Side-chain swaps in a nanobody against a bacterial DUF5615 protein

The target is a bacterial DUF5615 domain-containing protein, or possibly one domain of it: MKIYADENIERSIVEGLRRRRIEVISARELGYHGKSDEFHIKKASELKAVILTHDVDFIKMAQEAKANHCGIIFSHPKNVTIGQCIRDVELIVSILTDEDMQNHIEFL

The starting nanobody is: QVQLVESGGGLVQAGGSLRLSCAASGSLSNIDSYGWYRQAPGKERELVAAILRGGTKLYADSVKGRFTISRDNAKNTVYLQMNSLKPEDTAVYYCNFFELDDNNDYDYATDYWGKGTPVTVSS

In silico complex, binder last:
């Protein structure tokens, strides 16, 4: 399972997940600053990656557009710490398959 | 100083049920998450059930509908109810508690593992 971290995901989360041997594609590292949520959803789908985001607007767009996606993990920026996010993503990646995540949204 | 004590394993016929328990001996202050893993002979350890920090329960496809994870925070105990057991469920089962430090920092978090409890499902 690949993770596509949007530009708002903390560098510490990206690095922590990689230390746990999780493949993370960072929108910030690819220079995708200022891109729309629609761009990120499309890019993650092309990469067959699960989106990790703090932005509730991804959830609204995915639900309203009814577009297919490879999965979304929502981490609330005020209720979920860096450590909690890394641990919960690690558990999700360890137990759920790419098929389980198809068009699925996991709220942390 | 903290020790996890697993119990409830044993020999059971296919179609039977077992309830695994894992209790912490000692004081844990900042438990983030819980998991049940299993390891069959010659295979890698796999996560079969977990409870996320927000209480969401996750199950591997191989056990969905048959296994139920639960916790009793007052007793620092996690359970795995295993129903409709199959020979493929034969493994050593391990519980895992994950404790974040006082700052909820993953880099200084501590994994606590039990010694494992063997489960054998005969045909």
């Amino acid at each position: 399972m690949k993770i596509y971290a949007d530009e708002n995901i903390e560098r510490s989360i990206v690095e922590g997940l990689r230390r746990r041997r999780i493949e993370v594609i960072s929108a910030r590292e690819l220079g995708y600053h200022g891109k729309s949520d629609e761009f990120h959803i499309k890019k993650a789908s092309e990469l067959k990656a699960v989106i990790l985001t703090h932005d509730v607007d991804f959830i609204k767009m995915a639900q309203e557009a009814k577009a297919n996606h490879c999965g979304i993990i929502f981490s609330h920026p005020k209720n979920v710490t860096i450590g909690q996010c890394i641990r919960d993503v690690e558990l999700i990646v360890s137990i759920l398959t790419d098929e389980d995540m198809q068009n699925h949204i996991e709220f942390l | 100083q903290v020790q996890l004590v697993e119990s409830g394993g044993g020999l059971v016929q296919a179609g039977g049920s077992l309830r695994l328990s894992c209790a912490a001996s000692g004081s844990l202050s900042n438990i983030d998450s819980y998991g049940w893993y299993r390891q069959a002979p010659g295979k890698e350890r796999e996560l079969v059930a977990a409870i996320l920090r927000g209480g969401t329960k996750l199950y591997a496809d191989s056990v969905k509908g048959r296994f139920t994870i639960s916790r009793d925070n007052a007793k620092n105990t996690v359970y795995l109810q295993m129903n409709s057991l199959k020979p493929e469920d034969t493994a050593v089962y391990y519980c895992n508690f994950f404790e974040l430090d006082d700052n909820n920092d993953y880099d200084y978090a501590t994994d606590y593992w039990g010694k494992g409890t063997p489960v054998t499902v005969s045909s």

Residues are numbered sequentially along each chain, not by an antibody scheme. Every structure and every change in binding here comes from computer prediction, with no laboratory measurement.

The site is mostly helical. It includes a hydrophobic patch at the target's Leu91, Ile92 and Ile95, a polar stretch around Thr81, Gln84, Arg87 and Asp88, and the basic pair Arg19 and Arg20. All three binding loops of the nanobody, CDR1 to CDR3, make contact, as does some framework. Each design is compared with the working design, the best so far.

The first design swaps phenylalanine 98 to arginine in CDR3, which is predicted to be strongly deleterious. The binder's Phe98 lies against the target's Arg87, whereas the variant has no reliable pose. An aromatic ring suits an arginine neighbor, and a second positive charge probably repels it.

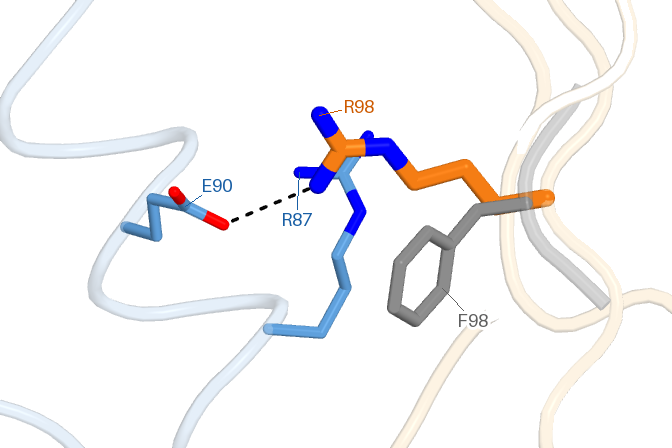
Phenylalanine 98 to arginine near the target's Arg87 and Glu90, with the old side chain gray, the new one orange and target residues blue. Throughout, dashed lines are the polar contacts of just the one model drawn; the text goes by what most predictions agree on, which may be fewer bonds.

Swapping leucine 52 to proline and leucine 58 to asparagine, both in CDR2, is predicted to be highly deleterious. Leu52 rests on the target's Asp88, Leu91 and Ile92, and Leu58 on Ile92 and Ile95. Without them the binder cannot be placed with confidence. Both swaps remove hydrophobic surface, and proline also constrains the backbone, so either could be responsible.

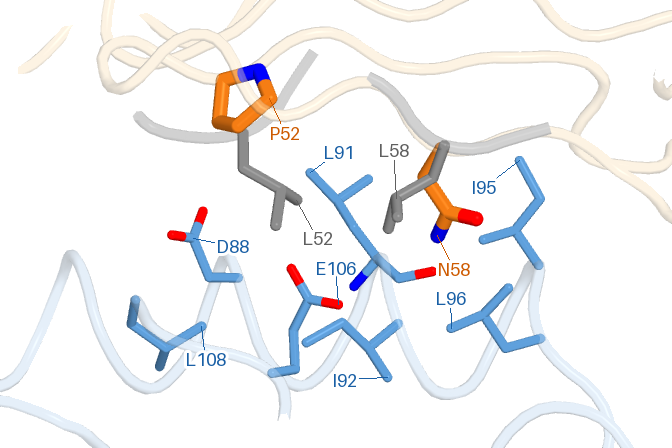
Leucine 52 to proline and leucine 58 to asparagine near the target's Leu91, Ile92 and Ile95.

The next design combines aspartate 32 to leucine in CDR1 with leucine 52 to tryptophan, and the predicted effect is severely deleterious. Removing Asp32 should relieve repulsion from the target's Asp88, yet no dependable pose emerges. Tryptophan may be too bulky for the space at 52, although the pair does not isolate this.

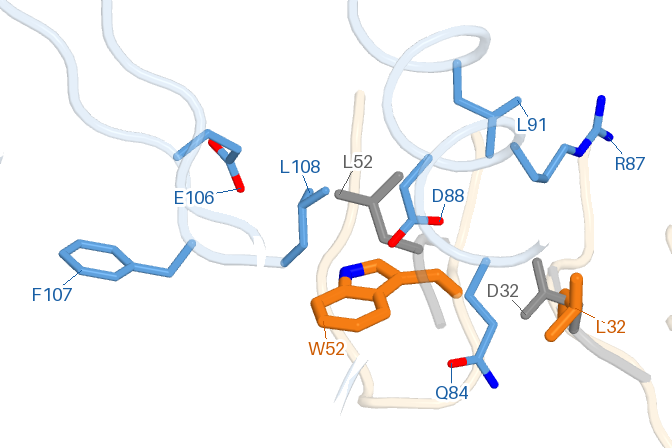
Aspartate 32 to leucine and leucine 52 to tryptophan near the target's Gln84, Asp88 and Leu91.

Leucine 58 to tryptophan, together with aspartate 111 to tyrosine in CDR3, is predicted to be strongly deleterious. Leu58 covers the target's Ile92 and Ile95, while Asp111 only grazes Arg87. The variant's placement is uncertain. Crowding at the more engaged position, 58, is plausible but unproven.

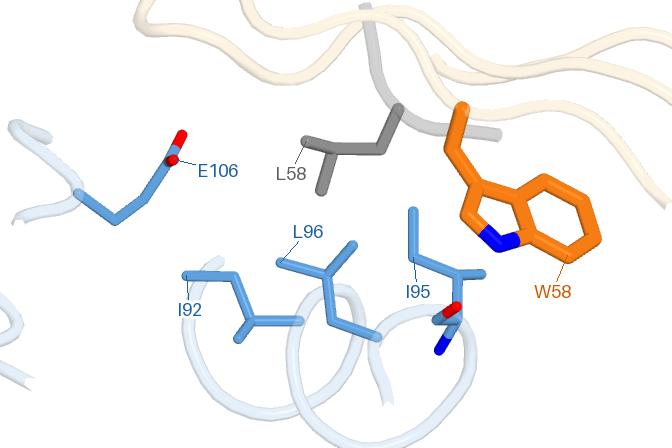
Leucine 58 to tryptophan near the target's Ile92, Ile95 and Leu96.

Leucine 52 to phenylalanine, on its own, is predicted to be highly deleterious, and it leaves no trustworthy pose. Phenylalanine is hydrophobic too, so the likely issue is shape: a rigid ring may not fit where branched leucine meets the target's Asp88, Leu91 and Ile92.

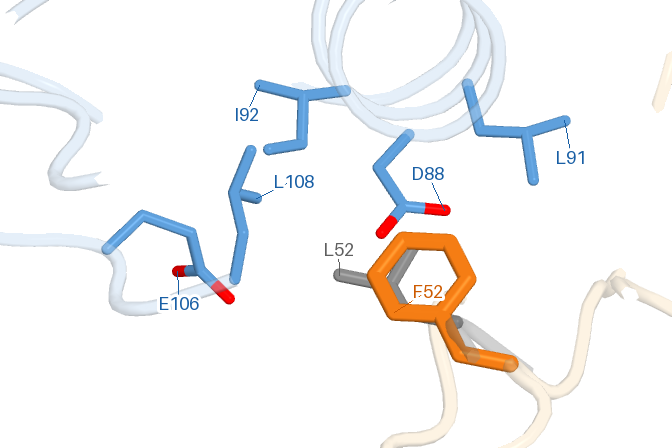
Leucine 52 to phenylalanine near the target's Asp88, Leu91 and Ile92.

Asparagine 104 to aspartate, in CDR3, is predicted to be beneficial. Asn104 simply rests on the target's Thr81, whereas aspartate hydrogen-bonds to Thr81 and the Gly83 backbone. A carboxylate is a good acceptor for such groups. Elsewhere, the binder's Asp32 gains a bond to the target's Gln84 and its Thr56 one to the Phe107 backbone, while CDR2 gives up some packing and a bond to Asn79. This becomes the working design.

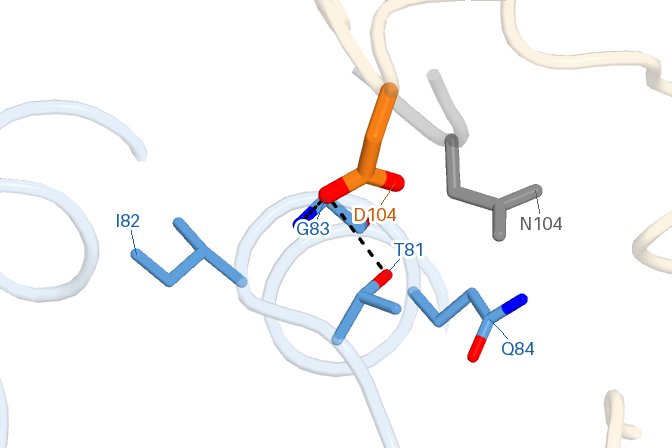
Asparagine 104 to aspartate near the target's Thr81, Gly83 and Gln84.

A strongly deleterious effect is predicted for arginine 53 to lysine with leucine 58 to aspartate, both in CDR2. Arg53 lies on the target's Gln84 and bonds through its backbone to Asp88, and Leu58 now covers Leu91, Ile92 and Ile95. The variant has no reliable pose. A charge on that hydrophobic patch is the likelier cause, but lysine may contribute.

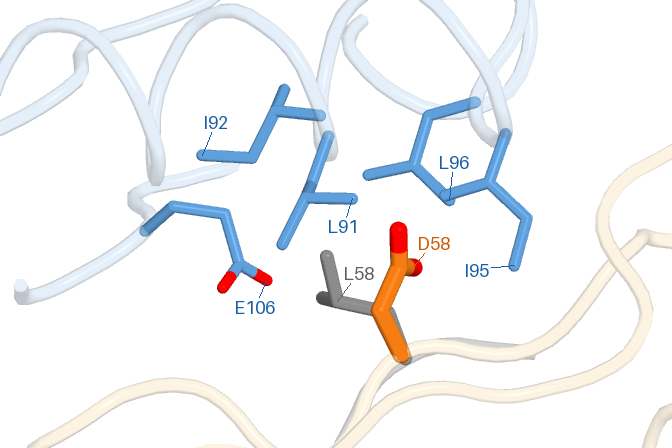
Leucine 58 to aspartate near the target's Leu91, Ile92 and Ile95.

Tyrosine 59 to isoleucine in CDR2, paired with aspartate 104 back to asparagine, is predicted to be severely deleterious. Either residue at 59 only brushes the target around Ile95. Asn104 forfeits the bonds to the target's Thr81 and Gly83, and the binder's Thr56 loses its bond too. The reversal probably explains part of the drop, and the share of position 59 is unknown.

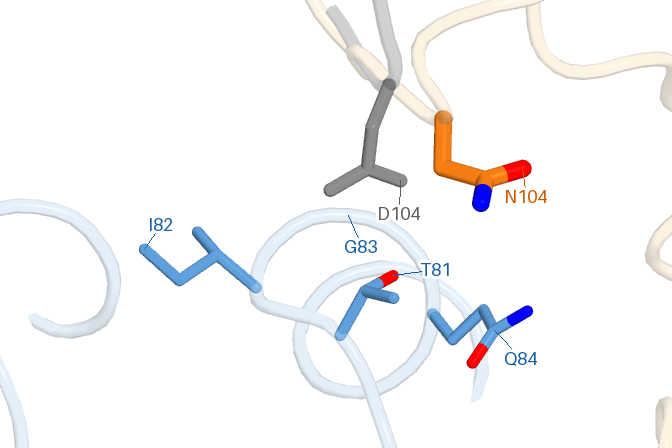
Aspartate 104 to asparagine near the target's Thr81 and Gly83.

Threonine 56 to valine, in CDR2, is predicted to be deleterious. Valine has a similar shape but no hydroxyl, so the bond to the target's Phe107 backbone gives way to faint contact with Glu106 and Phe107. The binder's Asp104 and Asp32 also lose their hydrogen bonds, and Asp32 ends up near the target's like-charged Asp88. The cost may therefore be spread across the interface.

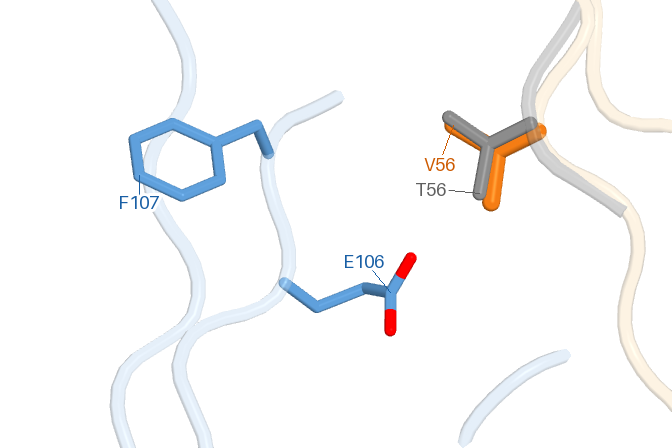
Threonine 56 to valine near the target's Glu106 and Phe107.

For alanine 109 to serine, in CDR3, the prediction is deleterious. Neither residue makes lasting contact with the target. The binder's Thr56 and Asp104 each lose a bond to the target's backbone, but the contacts do not reveal why.

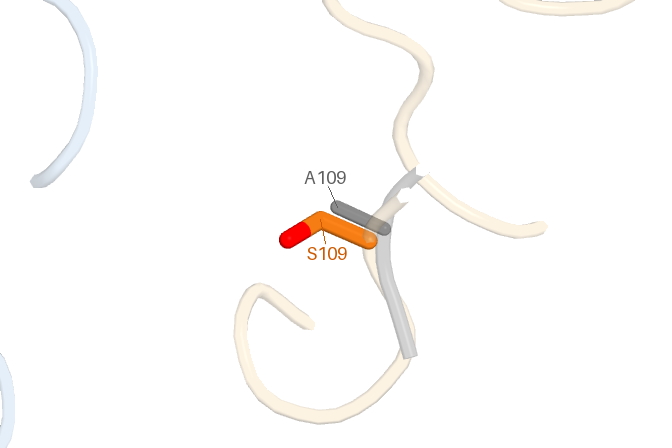
Alanine 109 to serine, with no target residue close enough to draw.

Combining arginine 53 to asparagine with threonine 56 to valine is predicted to be beneficial. Asn53 keeps the packing on the target's Gln84 and the backbone bond to Asp88, and adds a hydrogen bond to Gln84. Val56 again makes only faint contact, while the binder's Leu52 regains the target's Ile92. Since valine alone is unfavorable, the gain points to asparagine, whose short amide seems well matched to Gln84. Both swaps enter the working design.

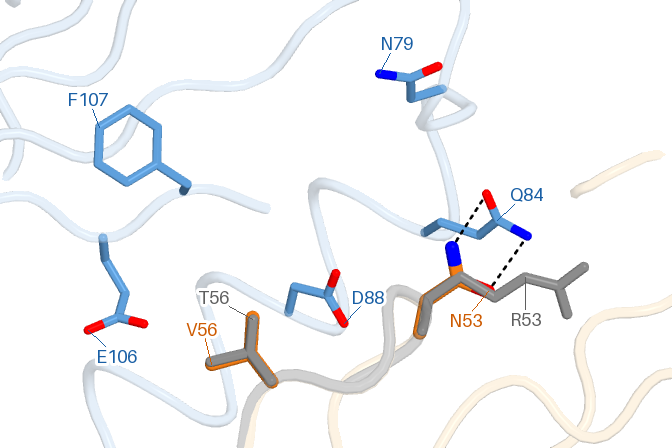
Arginine 53 to asparagine and threonine 56 to valine near the target's Gln84, Asp88 and Phe107.

Alanine 109 to serine, repeated in this new background, is predicted to be neutral. The position still makes no lasting contact, and the working design keeps alanine. The same swap can thus fare differently depending on the rest of the binder.

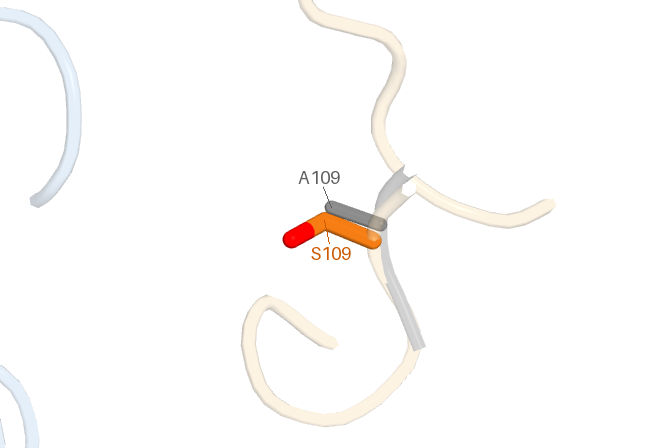
Alanine 109 to serine, with no target residue in drawing range.

Serine 33 to tyrosine, in CDR1, is predicted to be strongly deleterious. Ser33 hydrogen-bonds to the target's Arg87, whereas Tyr33 lies against Glu15 with the binder in a different pose. The original arrangement probably has no room for the ring.

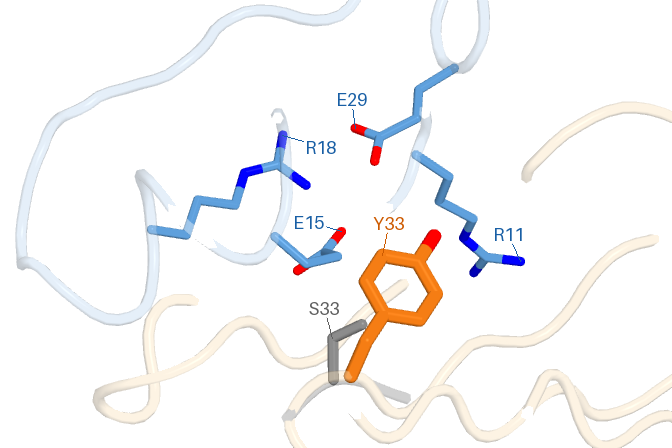
Serine 33 to tyrosine near the target's Glu15 and Arg18, with the old binder laid onto the new pose.

Aspartate 111 to glutamate is predicted to be neutral. The longer side chain turns a glancing contact with the target's Arg87 into a salt bridge. Burying charges has a cost that may offset such a bridge, and the swap is not kept.

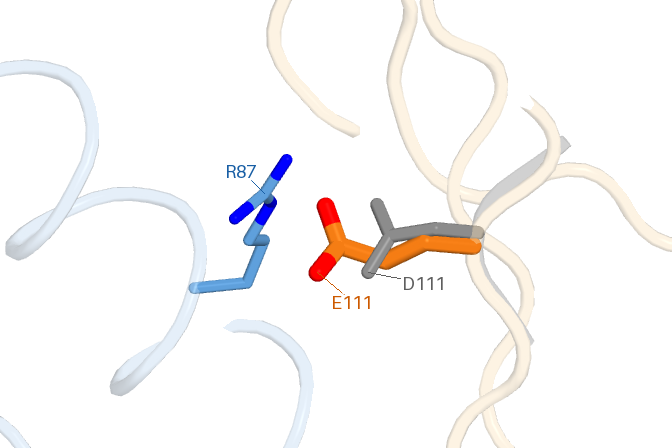
Aspartate 111 to glutamate near the target's Arg87.

Asparagine 53 to arginine with aspartate 104 to serine is predicted to be highly deleterious. Arg53 still bonds to the target's Gln84 and reaches the Asn79 backbone, but the bond to Asp88 is gone. Ser104 hardly reaches Gly83 and loses aspartate's bonds to the target's Thr81, Ile82 and Gly83. The binder's Asp32 also trades its Gln84 bond for a place near Asp88. Either swap may contribute.

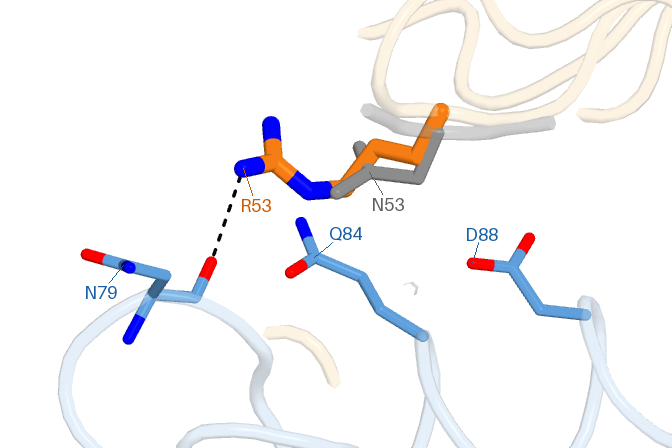
Asparagine 53 to arginine near the target's Asn79, Gln84 and Asp88.

The predicted effect of glycine 54 to arginine, in CDR2, is beneficial. Glycine makes no lasting contact, while arginine lies across the target's Asn79, Val80 and Leu108. No salt bridge appears, so the gain probably comes from the long side chain covering unused surface. Arg54 joins the working design.

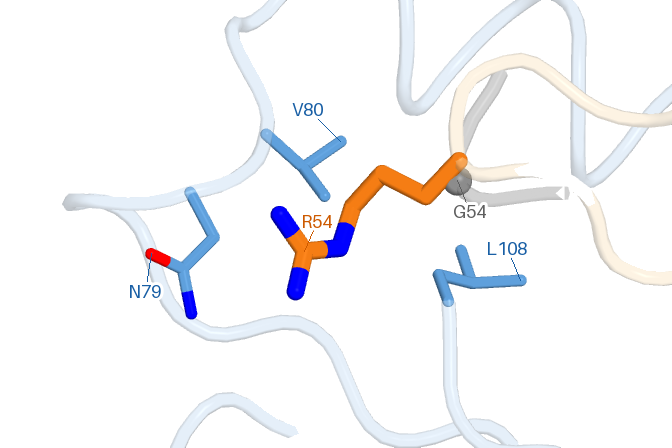
Glycine 54 to arginine near the target's Asn79, Val80 and Leu108.

Aspartate 104 to glutamine is predicted to be neutral. Glutamine loses the bond to the target's Gly83 backbone but still touches and bonds to Thr81. This suggests that the Thr81 bond, which asparagine and serine lack, matters more than the charge. Aspartate stays.

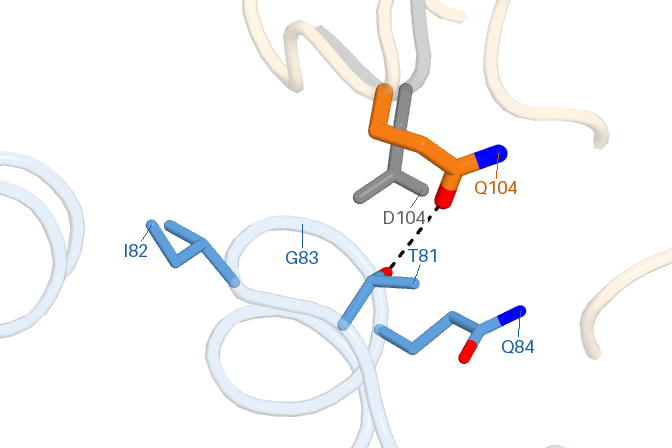
Aspartate 104 to glutamine near the target's Thr81 and Gly83.

Asparagine 53 to arginine, this time alone, is predicted to be deleterious. Arginine rests on the target's Gln84 without bonding to it or to Asp88. The binder's Leu52 loses the target's Ile92, Arg54 loses Leu108, and Asp32 again leaves its Gln84 bond to sit near Asp88. The compact asparagine appears to help its neighbors settle as well.

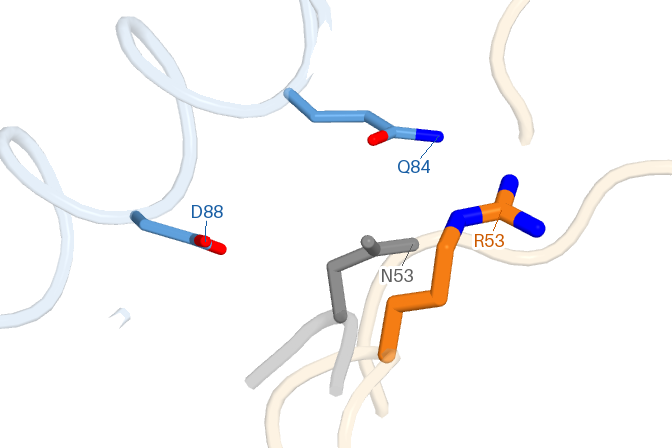
Asparagine 53 to arginine near the target's Gln84 and Asp88.

The best design overall carries arginine 53 to asparagine, glycine 54 to arginine, threonine 56 to valine and asparagine 104 to aspartate. It has a confidently modelled interface and is predicted to be far better than the start: QVQLVESGGGLVQAGGSLRLSCAASGSLSNIDSYGWYRQAPGKERELVAAILNRGVKLYADSVKGRFTISRDNAKNTVYLQMNSLKPEDTAVYYCNFFELDDNDDYDYATDYWGKGTPVTVSS

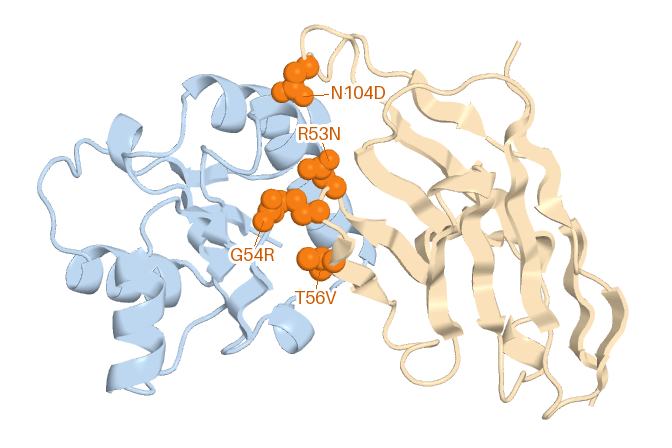
The final complex, with the target pale blue, the binder pale orange and the side chains that differ from the start as orange spheres.

For this target, the predictions favor leucines at binder positions 52 and 58 over the patch of Leu91, Ile92 and Ile95, although 58 is only ever changed alongside another swap. Around the target's Arg87, they favor a small hydrogen-bonding residue at 33 and an aromatic ring at 98. They also favor a short amide at 53 for the target's Gln84, a long side chain at 54 to cover Asn79, Val80 and Leu108, and aspartate or glutamine at 104 to bond with Thr81. Valine at 56 is carried along with no evidence that it helps.

Other modelled contacts go untested, including the binder's Tyr106 on the target's Arg20, Ile86, Arg87 and Glu90, and salt bridges from the binder's Asp107 and Lys64 to the target's Arg19 and Asp100. The predictions argue against bulky rings at 33 and 52, arginine at 53 or 98, and probably polar or oversized residues at 58.